User: Which surface of acyl carrier protein does this antibody Fv cover?

Target sequence: MTTTPSQGGSQTAPTAQTAQGSPRELLETTLREIVPDASLDGVSGDADLRETFELDSLDFVELVERLGKRAGFRIEDDDADQLRTINTATAFLSRGMRRTG

Starting design: VH: EVQLVQSGAEVKKPGSSVKVSCKASGGLSNRYLISWVRQAPGQGLEWMGGILLPLGATNYAQKFQGRVTITADESTSTAYMELSSLRSEDTAVYYCARYPKRHVGSGDYDHSWGQGTLVTVSS VL: NFMLTQPHSVSESPGKTVTISCTRSSGSIGYNDVYWYQQRPGSAPTTVIYRNTNRPSGVPDRFSGSIDSSSNSASLTISGLKTEDEADYYCQSNGVITIHWVFGGGTKLTVL

Modelled complex:
């Protein structure tokens, strides 16, 4: 049951990870402020974040507030759908972080 | 056990303001929402607004935007709701309610409701 | 931006089972968690179901909550009805990205 996750092989986007920490790392660190045991390892990138980590709506509001602060850009109500899964959230954060800096 | 104790009943004139307090016996240090809900005589529950602690983020129902202010004082473990420009239709029982976030450090996961504060607005 | 609709009243005999519905007007009922509150006359509300199906400590297991995506509704079911269950019952749901509560209109349960 413990054969993976494999950290190796992720050589395609090292620059984003190096400069500001990867969007995935930012998401995981922020999630852990709300769910201390949270880990993105072994979670499908298409899995719903709220369902996976059992976030109620108040947890999610806090997550979004903290993500915006860490990422250095404003996250608005219209962005809610882009924060649904690991894949969409990391893509959204990556775009926002690139535009600011 | 966390209990929410509210300030006593008030009688107010139209055009004045009221500020209702809500003291949490277990403190306000845990991560939770304090929500304010009112109930006019013979009516249902109506959400007015809330404050997410400890962040202090607030939001208000559209109906009360501009007339309601919700605050909290951690040093006294007390939340407040102030409603201004009172009208007779603001006569109601006002409740505070604690909504603990799922991921709190204590074992307290239940909602708590205050006992209610009757505010009567009459001329 | 959505409403929760409850029947105005329901009644049933002691020992029987009653179900109180809570239908969401737009968006999926499963999108946000649903809470149920009991309010006896002259008293503050108390929570009987949190996050769709969970009972707070001290709430009898004859109270249960459920979600039905096909009817876009939540339900509170009370089995083995007792006269002490006579009360108003409210469902409530939360907003997605903002601090926002929506209450149903309330259901008066009469135990005859």
């Amino acid at each position: 049951m413990t054969t993976t996750p494999s950290q190796g092989g992720s050589q395609t986007a090292p620059t984003a990870q190096t400069a500001q920490g990867s969007p995935r790392e930012l998401l995981e660190t922020t999630l852990r402020e709300i769910v201390p045991d949270a880990s993105l390892d072994g979670v499908s990138g298409d899995a719903d974040l709220r369902e996976t980590f059992e976030l109620d709506s108040l947890d999610f509001v806090e997550l979004v507030e903290r993500l915006g602060k860490r990422a250095g850009f404003r996250i608005e109500d219209d962005d809610a759908d882009q924060l649904r899964t690991i894949n969409t959230a990391t893509a959204f954060l990556s775009r926002g972080m690139r535009r600011t800096g | 056990e966390v209990q929410l104790v509210q300030s006593g009943a008030e009688v107010k004139k139209p055009g004045s303001s009221v500020k209702v307090s809500c003291k949490a016996s277990g403190g306000l240090s845990n991560r939770y929402l304090i929500s304010w809900v009112r109930q006019a005589p013979g009516q249902g529950l109506e959400w007015m607004g809330g404050i997410l602690l400890p962040l202090g983020a607030t939001n208000y129902a559209q109906k009360f935007q501009g007339r309601v202010t919700i605050t909290a004082d951690e040093s006294t473990s007390t939340a407040y709701m102030e409603l201004s420009s009172l009208r007779s239709e603001d006569t109601a029982v006002y409740y505070c309610a604690r909504y603990p976030k799922r991921h709190v450090g204590s074992g307290d996961y239940d909602h708590s409701w205050g006992q209610g504060t009757l505010v009567t607005v009459s001329s | 931006n959505f409403m929760l609709t409850q029947p105005h009243s329901v009644s049933e005999s002691p020992g029987k089972t009653v179900t109180i519905s809570c239908t969401r007007s737009s968006g999926s009922i499963g999108y946000n968690d649903v809470y149920w509150y009991q309010q006896r006359p002259g008293s503050a509300p108390t929570t009987v179901i949190y996050r769709n199906t969970n009972r707070p400590s001290g709430v009898p297991d004859r109270f249960s909550g459920s979600i039905d995506s096909s009817s876009n509704s939540a339900s509170l079911t009370i089995s083995g009805l007792k006269t002490e269950d006579e009360a108003d019952y409210y469902c409530q749901s939360n907003g997605v990205i903002t601090i926002h509560w929506v209450f149903g209109g309330g259901t008066k349960l009469t135990v005859l």

Advisor: It covers a largely helical, acidic surface running from R50 to A80, along with nearby V35. Carboxylates such as E54, D56, E62 and D77 lie among nonpolar residues such as L58 and V64. Every structure here is modelled and every effect on binding is a prediction, with nothing measured.

Binder residues always carry VH or VL, and unlabelled ones belong to the target. Numbering is sequential along each chain rather than following an antibody scheme. Each step starts from the best design so far and is compared with it.

User: What does VL V96A do?

Advisor: VL V96, in CDR-L3, only grazes R50, S57, F60 and V61. With alanine, predicted affinity rises, and the mutation is kept. VL A96 rests against D77, and its backbone hydrogen-bonds to R50 and D77. The smaller side chain probably lets the loop settle where its main chain can reach the target.

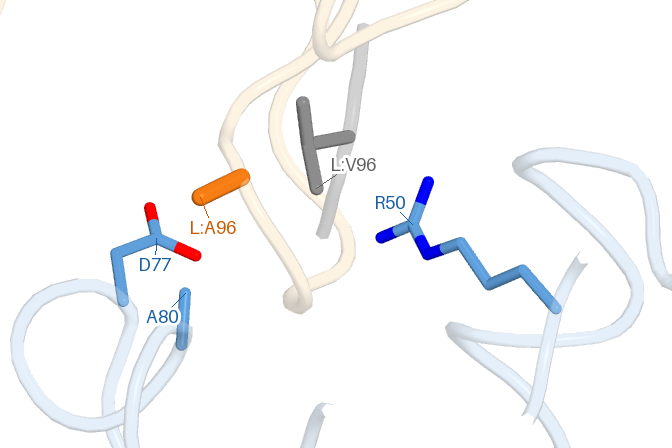
VL V96A near R50, D77 and A80, with the old side chain gray, the new one orange and target residues blue. Throughout, dashed lines are the polar contacts of just the one model drawn; the text goes by what most predictions agree on, which may be fewer bonds.

User: How about VH H103L with VL T98M?

Advisor: VH H103, in CDR-H3, touches I34 and V35 and hydrogen-bonds to the backbone of F53 and E54. VL T98, in CDR-L3, lies against E76 and D77, bonding to D77 through both side chain and backbone. The pair is predicted to be neutral and is not kept. VH L103 has no stable contact, while VL M98 retains everything but the side-chain hydrogen bond. The contacts do not explain why these losses cost so little.

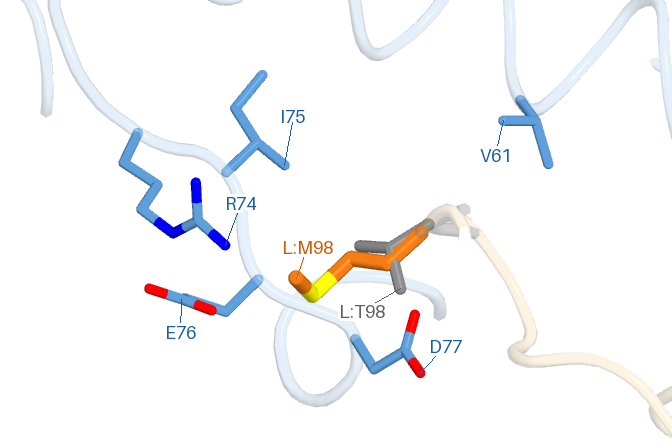
VL T98M with target V61, R74, I75, E76 and D77.

User: And VL I97T?

Advisor: VL I97, in CDR-L3, sits against F60, V64, E76, D77, D79 and A80, with a backbone hydrogen bond to D77. The modelled interface deteriorates, so isoleucine stays. Threonine adds a hydrogen bond to D77 but loses F60, E76 and D79, and neighboring VL T98 loses its backbone bond to D77. The polar gain apparently cannot replace the lost packing.

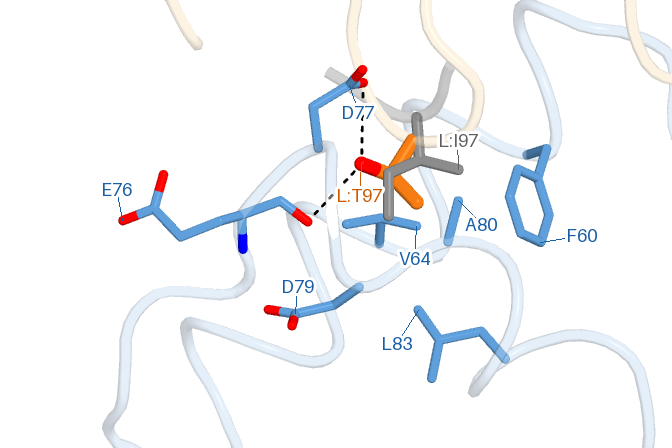
VL I97T among target F60, V64, E76, D77, D79, A80 and L83.

User: What happens with VH Y99R?

Advisor: VH Y99, in CDR-H3, leans on L58. The mutant is far less likely to bind, by the model, and is dropped. No reliable bound arrangement emerges, so the arginine's contacts are unknown. A charged group may be a poor substitute for an aromatic ring beside leucine, even on an acidic target.

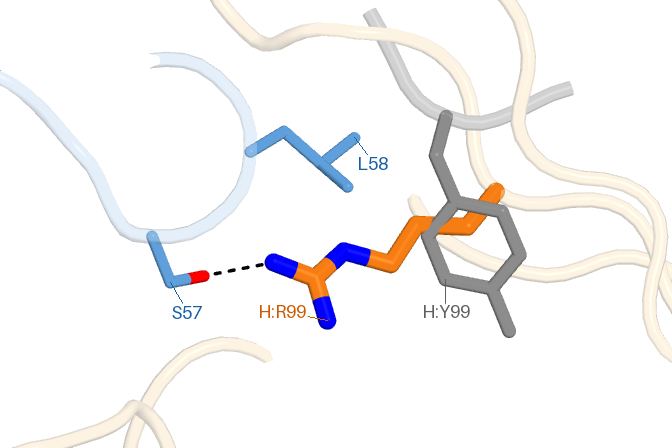
VH Y99R beside target S57 and L58.

User: What about VL G95R?

Advisor: VL G95, in CDR-L3, hardly reaches D77. Predicted affinity rises sharply, making this the best design so far. Arginine lies against D77 and forms a salt bridge with it, while VH H103 gains contact with target E54 and L55 and a hydrogen bond to D59. Placing a positive charge within reach of a carboxylate is the likely benefit.

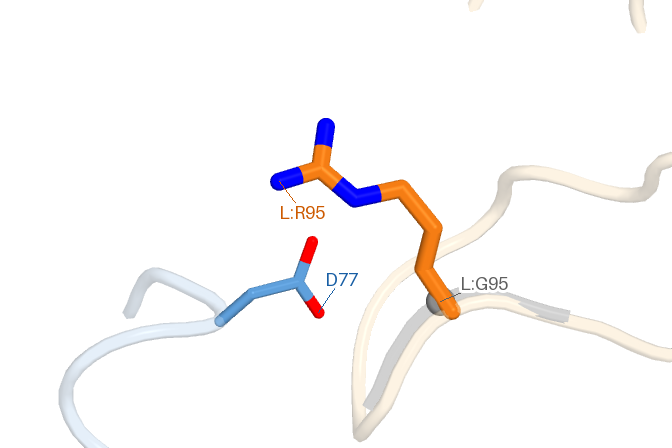
VL G95R beside target D77.

User: Suppose VH L55D and VL T98K come together.

Advisor: VH L55, in CDR-H2, touches E65, R66 and K69, and VL T98 still holds E76 and D77. The combination is predicted to be strongly deleterious and is discarded. VH D55 forms a salt bridge with R66 but sits near the negative E62. VL K98 loses the hydrogen bonds to D77 and approaches the positive R74. Repulsion could contribute at either site, and this step cannot separate them.

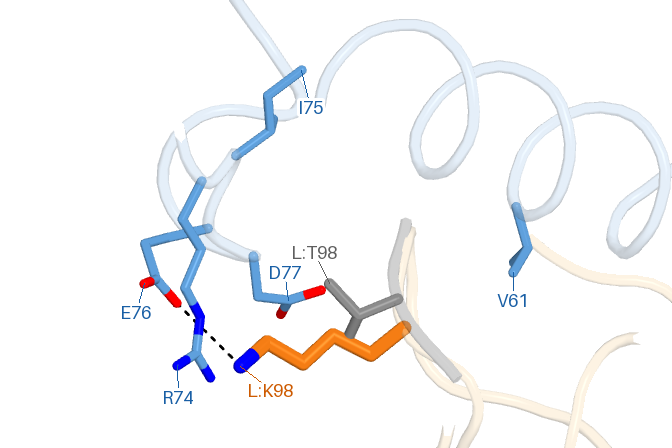
VL T98K with target V61, R74, I75, E76 and D77.

User: How does VL I97T fare with VL R95 present?

Advisor: Here VL I97 contacts F60, V64, E76, D77 and A80. Predicted affinity falls steeply, and the mutation is rejected. Threonine adds hydrogen bonds to D77 but again leaves F60, and VL T98 loses its own bonds to D77. The loop seems to trade one set of polar contacts for another while giving up nonpolar packing.

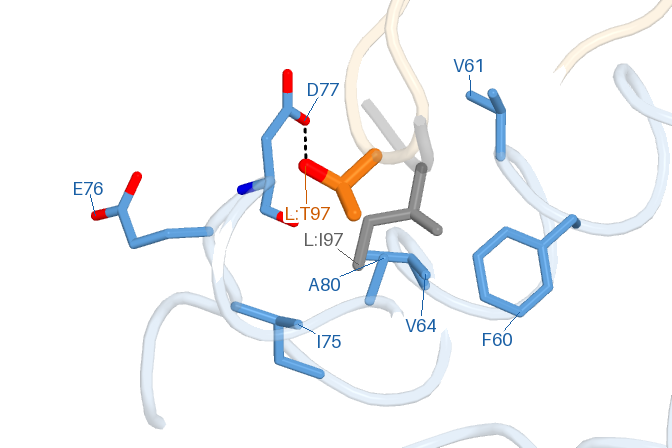
VL I97T among target F60, V61, V64, I75, E76, D77 and A80.

User: What do VH P54V and VL N94L do together?

Advisor: VH P54, in CDR-H2, has no consistent contact, and VL N94, in CDR-L3, just brushes S57 and V61. The modelled interface improves, and both mutations carry forward. VH V54 now meets E62, and VL L94 meets S57. VL N32, in CDR-L1, gains hydrogen bonds to R50 and S57, although VH H103 loses one to D59. Added packing plausibly helps, but neither mutation can be credited alone.

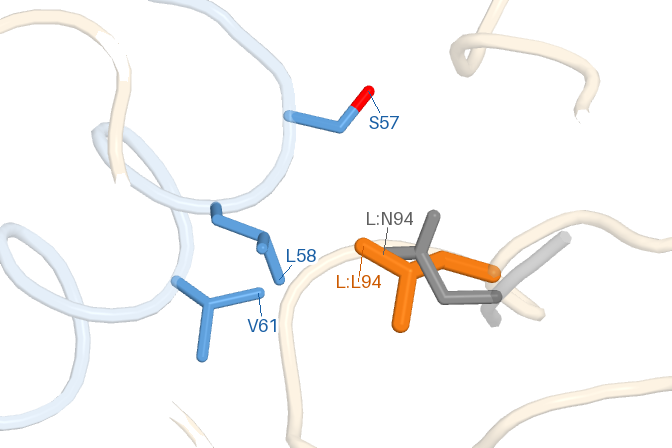
VL N94L near target S57, L58 and V61.

User: And VL I97T on this background?

Advisor: VL I97 now touches F60, V64, E76 and A80, with its backbone bonded to D77. By the model, the threonine variant is less likely to bind, so it is set aside. Extra bonds to D77 once more accompany the loss of F60, and VL N32 loses its new hydrogen bonds. Threonine is probably too small and polar for this patch.

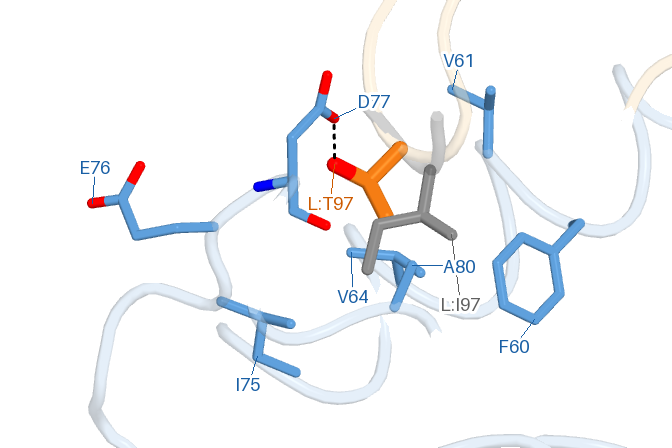
VL I97T with target F60, V61, V64, I75, E76, D77 and A80.

User: What about VL I97E?

Advisor: The isoleucine starts from the same contacts with F60, V64, E76, D77 and A80. Predicted affinity falls by a wide margin, and glutamate is not adopted. It retains F60 and A80 and forms a salt bridge with R50, but loses V64, E76 and the backbone bond to D77. A carboxylate on a nonpolar patch with acidic neighbors likely costs more than the bridge returns.

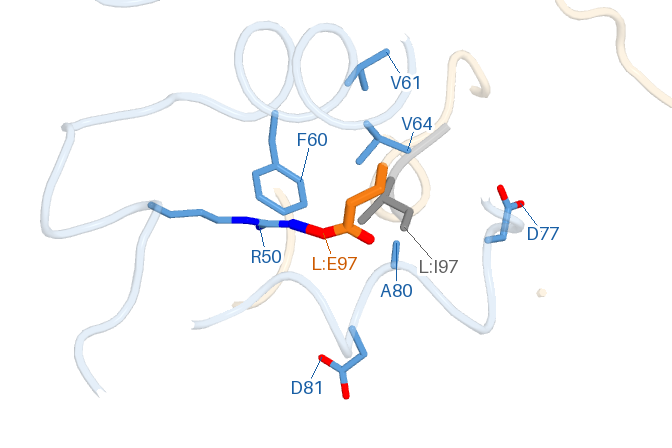
VL I97E among target R50, F60, V61, V64, D77, A80 and D81.

User: What does VH N30S do?

Advisor: VH N30, in CDR-H1, makes no lasting contact with the target. Predicted affinity is essentially unchanged, and asparagine stays. Serine makes no lasting contact either, suggesting that the position lies outside the interface.

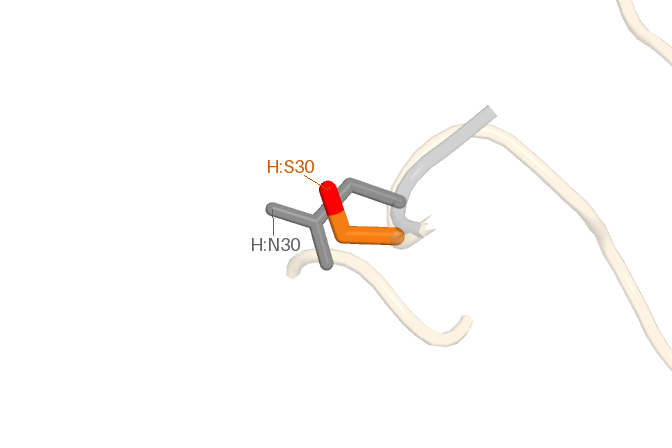
VH N30S, with no target residue close enough to be drawn.

User: And VH K101R?

Advisor: VH K101, in CDR-H3, lies against L58 and E62 and forms a salt bridge with E62. The swap is predicted to be neutral, so lysine remains. Arginine preserves those contacts and adds packing and a salt bridge with D59. Either positive side chain seems to serve, and the extra bridge brings no evident gain.

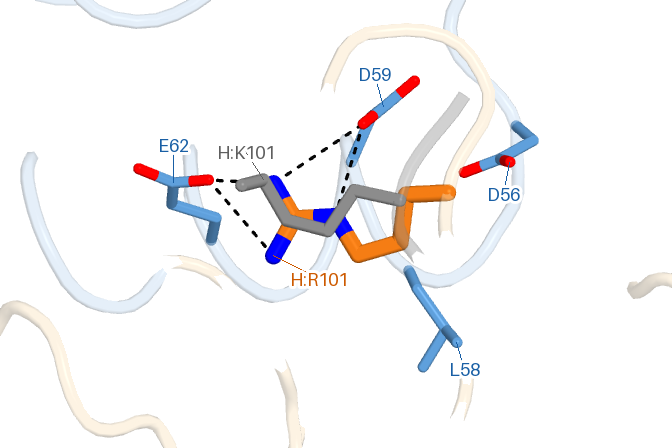
VH K101R near target D56, L58, D59 and E62.

User: How does VL I97N turn out?

Advisor: VL I97 covers F60, V64, E76 and A80 and bonds to D77 through its backbone. The modelled interface deteriorates severely, and the mutation is dropped. Asparagine holds on only to F60. Touching that ring is evidently not enough, and a polar amide probably suits the wider patch poorly.

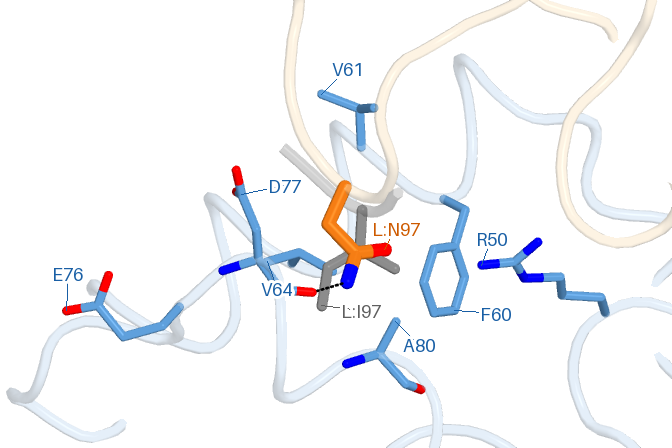
VL I97N among target R50, F60, V61, V64, E76, D77 and A80.

User: What if VL A96V restores the starting residue?

Advisor: VL A96 rests on D77 at this point. The reversal is predicted to be highly deleterious, so alanine stays. Valine also touches D77, and VL L94 even gains contact with V61, so the contacts do not explain the result. It does agree with the first step, suggesting that the loop accommodates alanine more easily than a branched side chain.

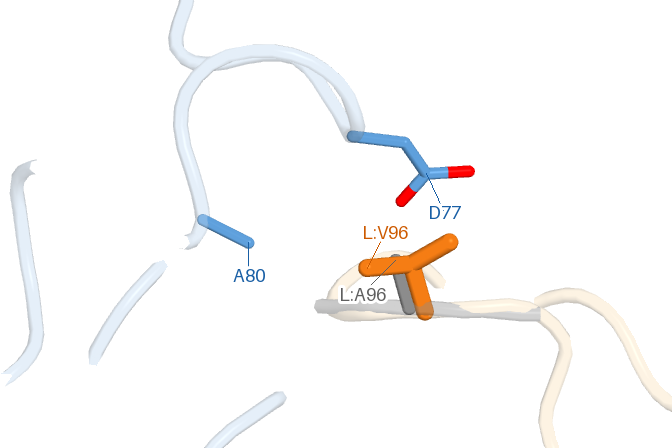
VL A96V beside target D77 and A80.

User: What about VL R51Q?

Advisor: VL R51, in CDR-L2, touches D56 and forms a salt bridge with it. The variant is about as likely to bind, by the model, and is not carried forward. Glutamine hydrogen-bonds to D56, which may make up for the missing bridge.

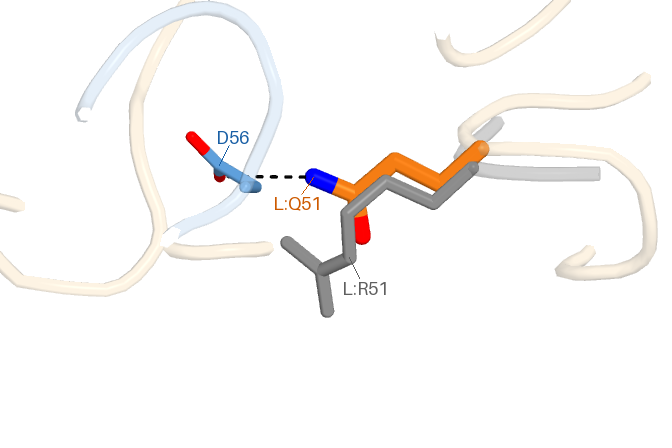
VL R51Q beside target D56.

User: And VL I99W?

Advisor: VL I99, in CDR-L3, only skims V61 and E65. Predicted affinity falls sharply, and isoleucine is retained. Tryptophan presses against V61 and hydrogen-bonds to E65, but VH L52 and VH A57 lose E65, and VL N32 loses its bond to R50. The large ring may win its contacts by displacing other loops.

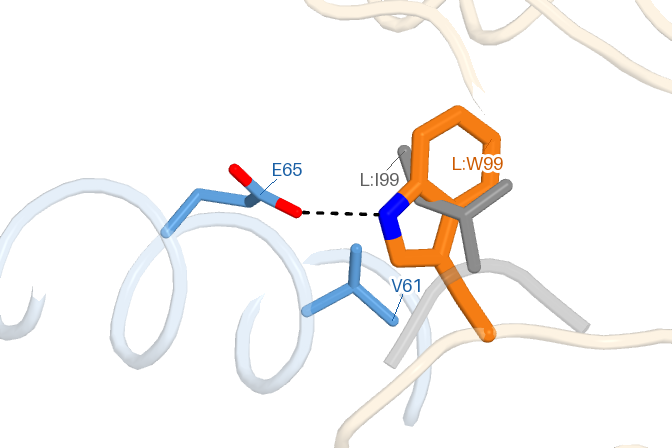
VL I99W near target V61 and E65.

User: What happens with VH A57M plus VL I97L?

Advisor: VH A57, in CDR-H2, touches E65, while VL I97 engages F60, V64, E76, D77 and A80. The modelled interface deteriorates greatly, and neither mutation is kept. VH M57 contacts V61 instead of E65. VL L97 touches F60, V64, D77 and A80 but lacks the backbone bond to D77, and VH L52 loses E62 and E65. Altered shape at either site could be responsible, so leucine alone cannot be blamed.

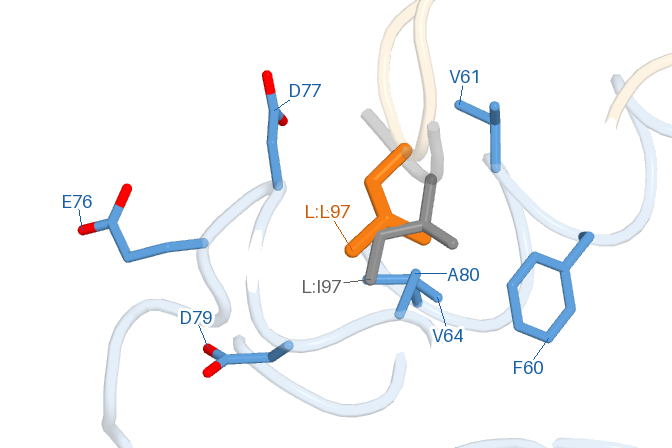
VL I97L among target F60, V61, V64, E76, D77, D79 and A80.

User: Which design is best overall?

Advisor: It carries VH P54V with VL N94L, VL G95R and VL V96A. Its predicted affinity is far above that of the start, and its interface is modelled with confidence.

Final design: VH: EVQLVQSGAEVKKPGSSVKVSCKASGGLSNRYLISWVRQAPGQGLEWMGGILLVLGATNYAQKFQGRVTITADESTSTAYMELSSLRSEDTAVYYCARYPKRHVGSGDYDHSWGQGTLVTVSS VL: NFMLTQPHSVSESPGKTVTISCTRSSGSIGYNDVYWYQQRPGSAPTTVIYRNTNRPSGVPDRFSGSIDSSSNSASLTISGLKTEDEADYYCQSLRAITIHWVFGGGTKLTVL

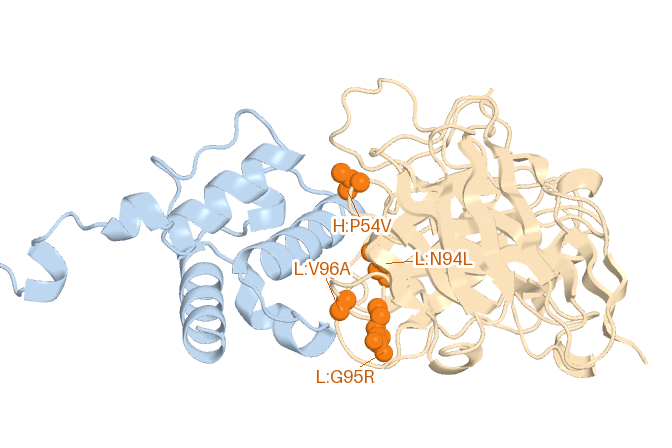
The whole final complex, with the target pale blue, the binder pale orange and side chains that differ from the start as orange spheres.

User: So what does this target want from a binder?

Advisor: The predictions favor a CDR-L3 fitted closely around D77, with arginine at VL 95 for the salt bridge, a small alanine at VL 96 and hydrogen bonds from VL T98. At VL 97 they favor isoleucine, which covers F60, V64 and A80 while its backbone bonds to D77.

Elsewhere they favor keeping aromatic VH Y99 on L58, a positive residue at VH 101 for E62, and arginine or glutamine at VL 51 for D56. Nonpolar CDR-H2 residues line E62, E65 and R66, and VH V54 with VL L94 is favored as a pair.

They argue against polar or charged residues at VL 97, valine at VL 96, tryptophan at VL 99 and arginine at VH 99, and more tentatively against placing charges beside like charges. An added hydrogen bond or salt bridge is no assurance of higher predicted affinity, especially when existing packing is lost.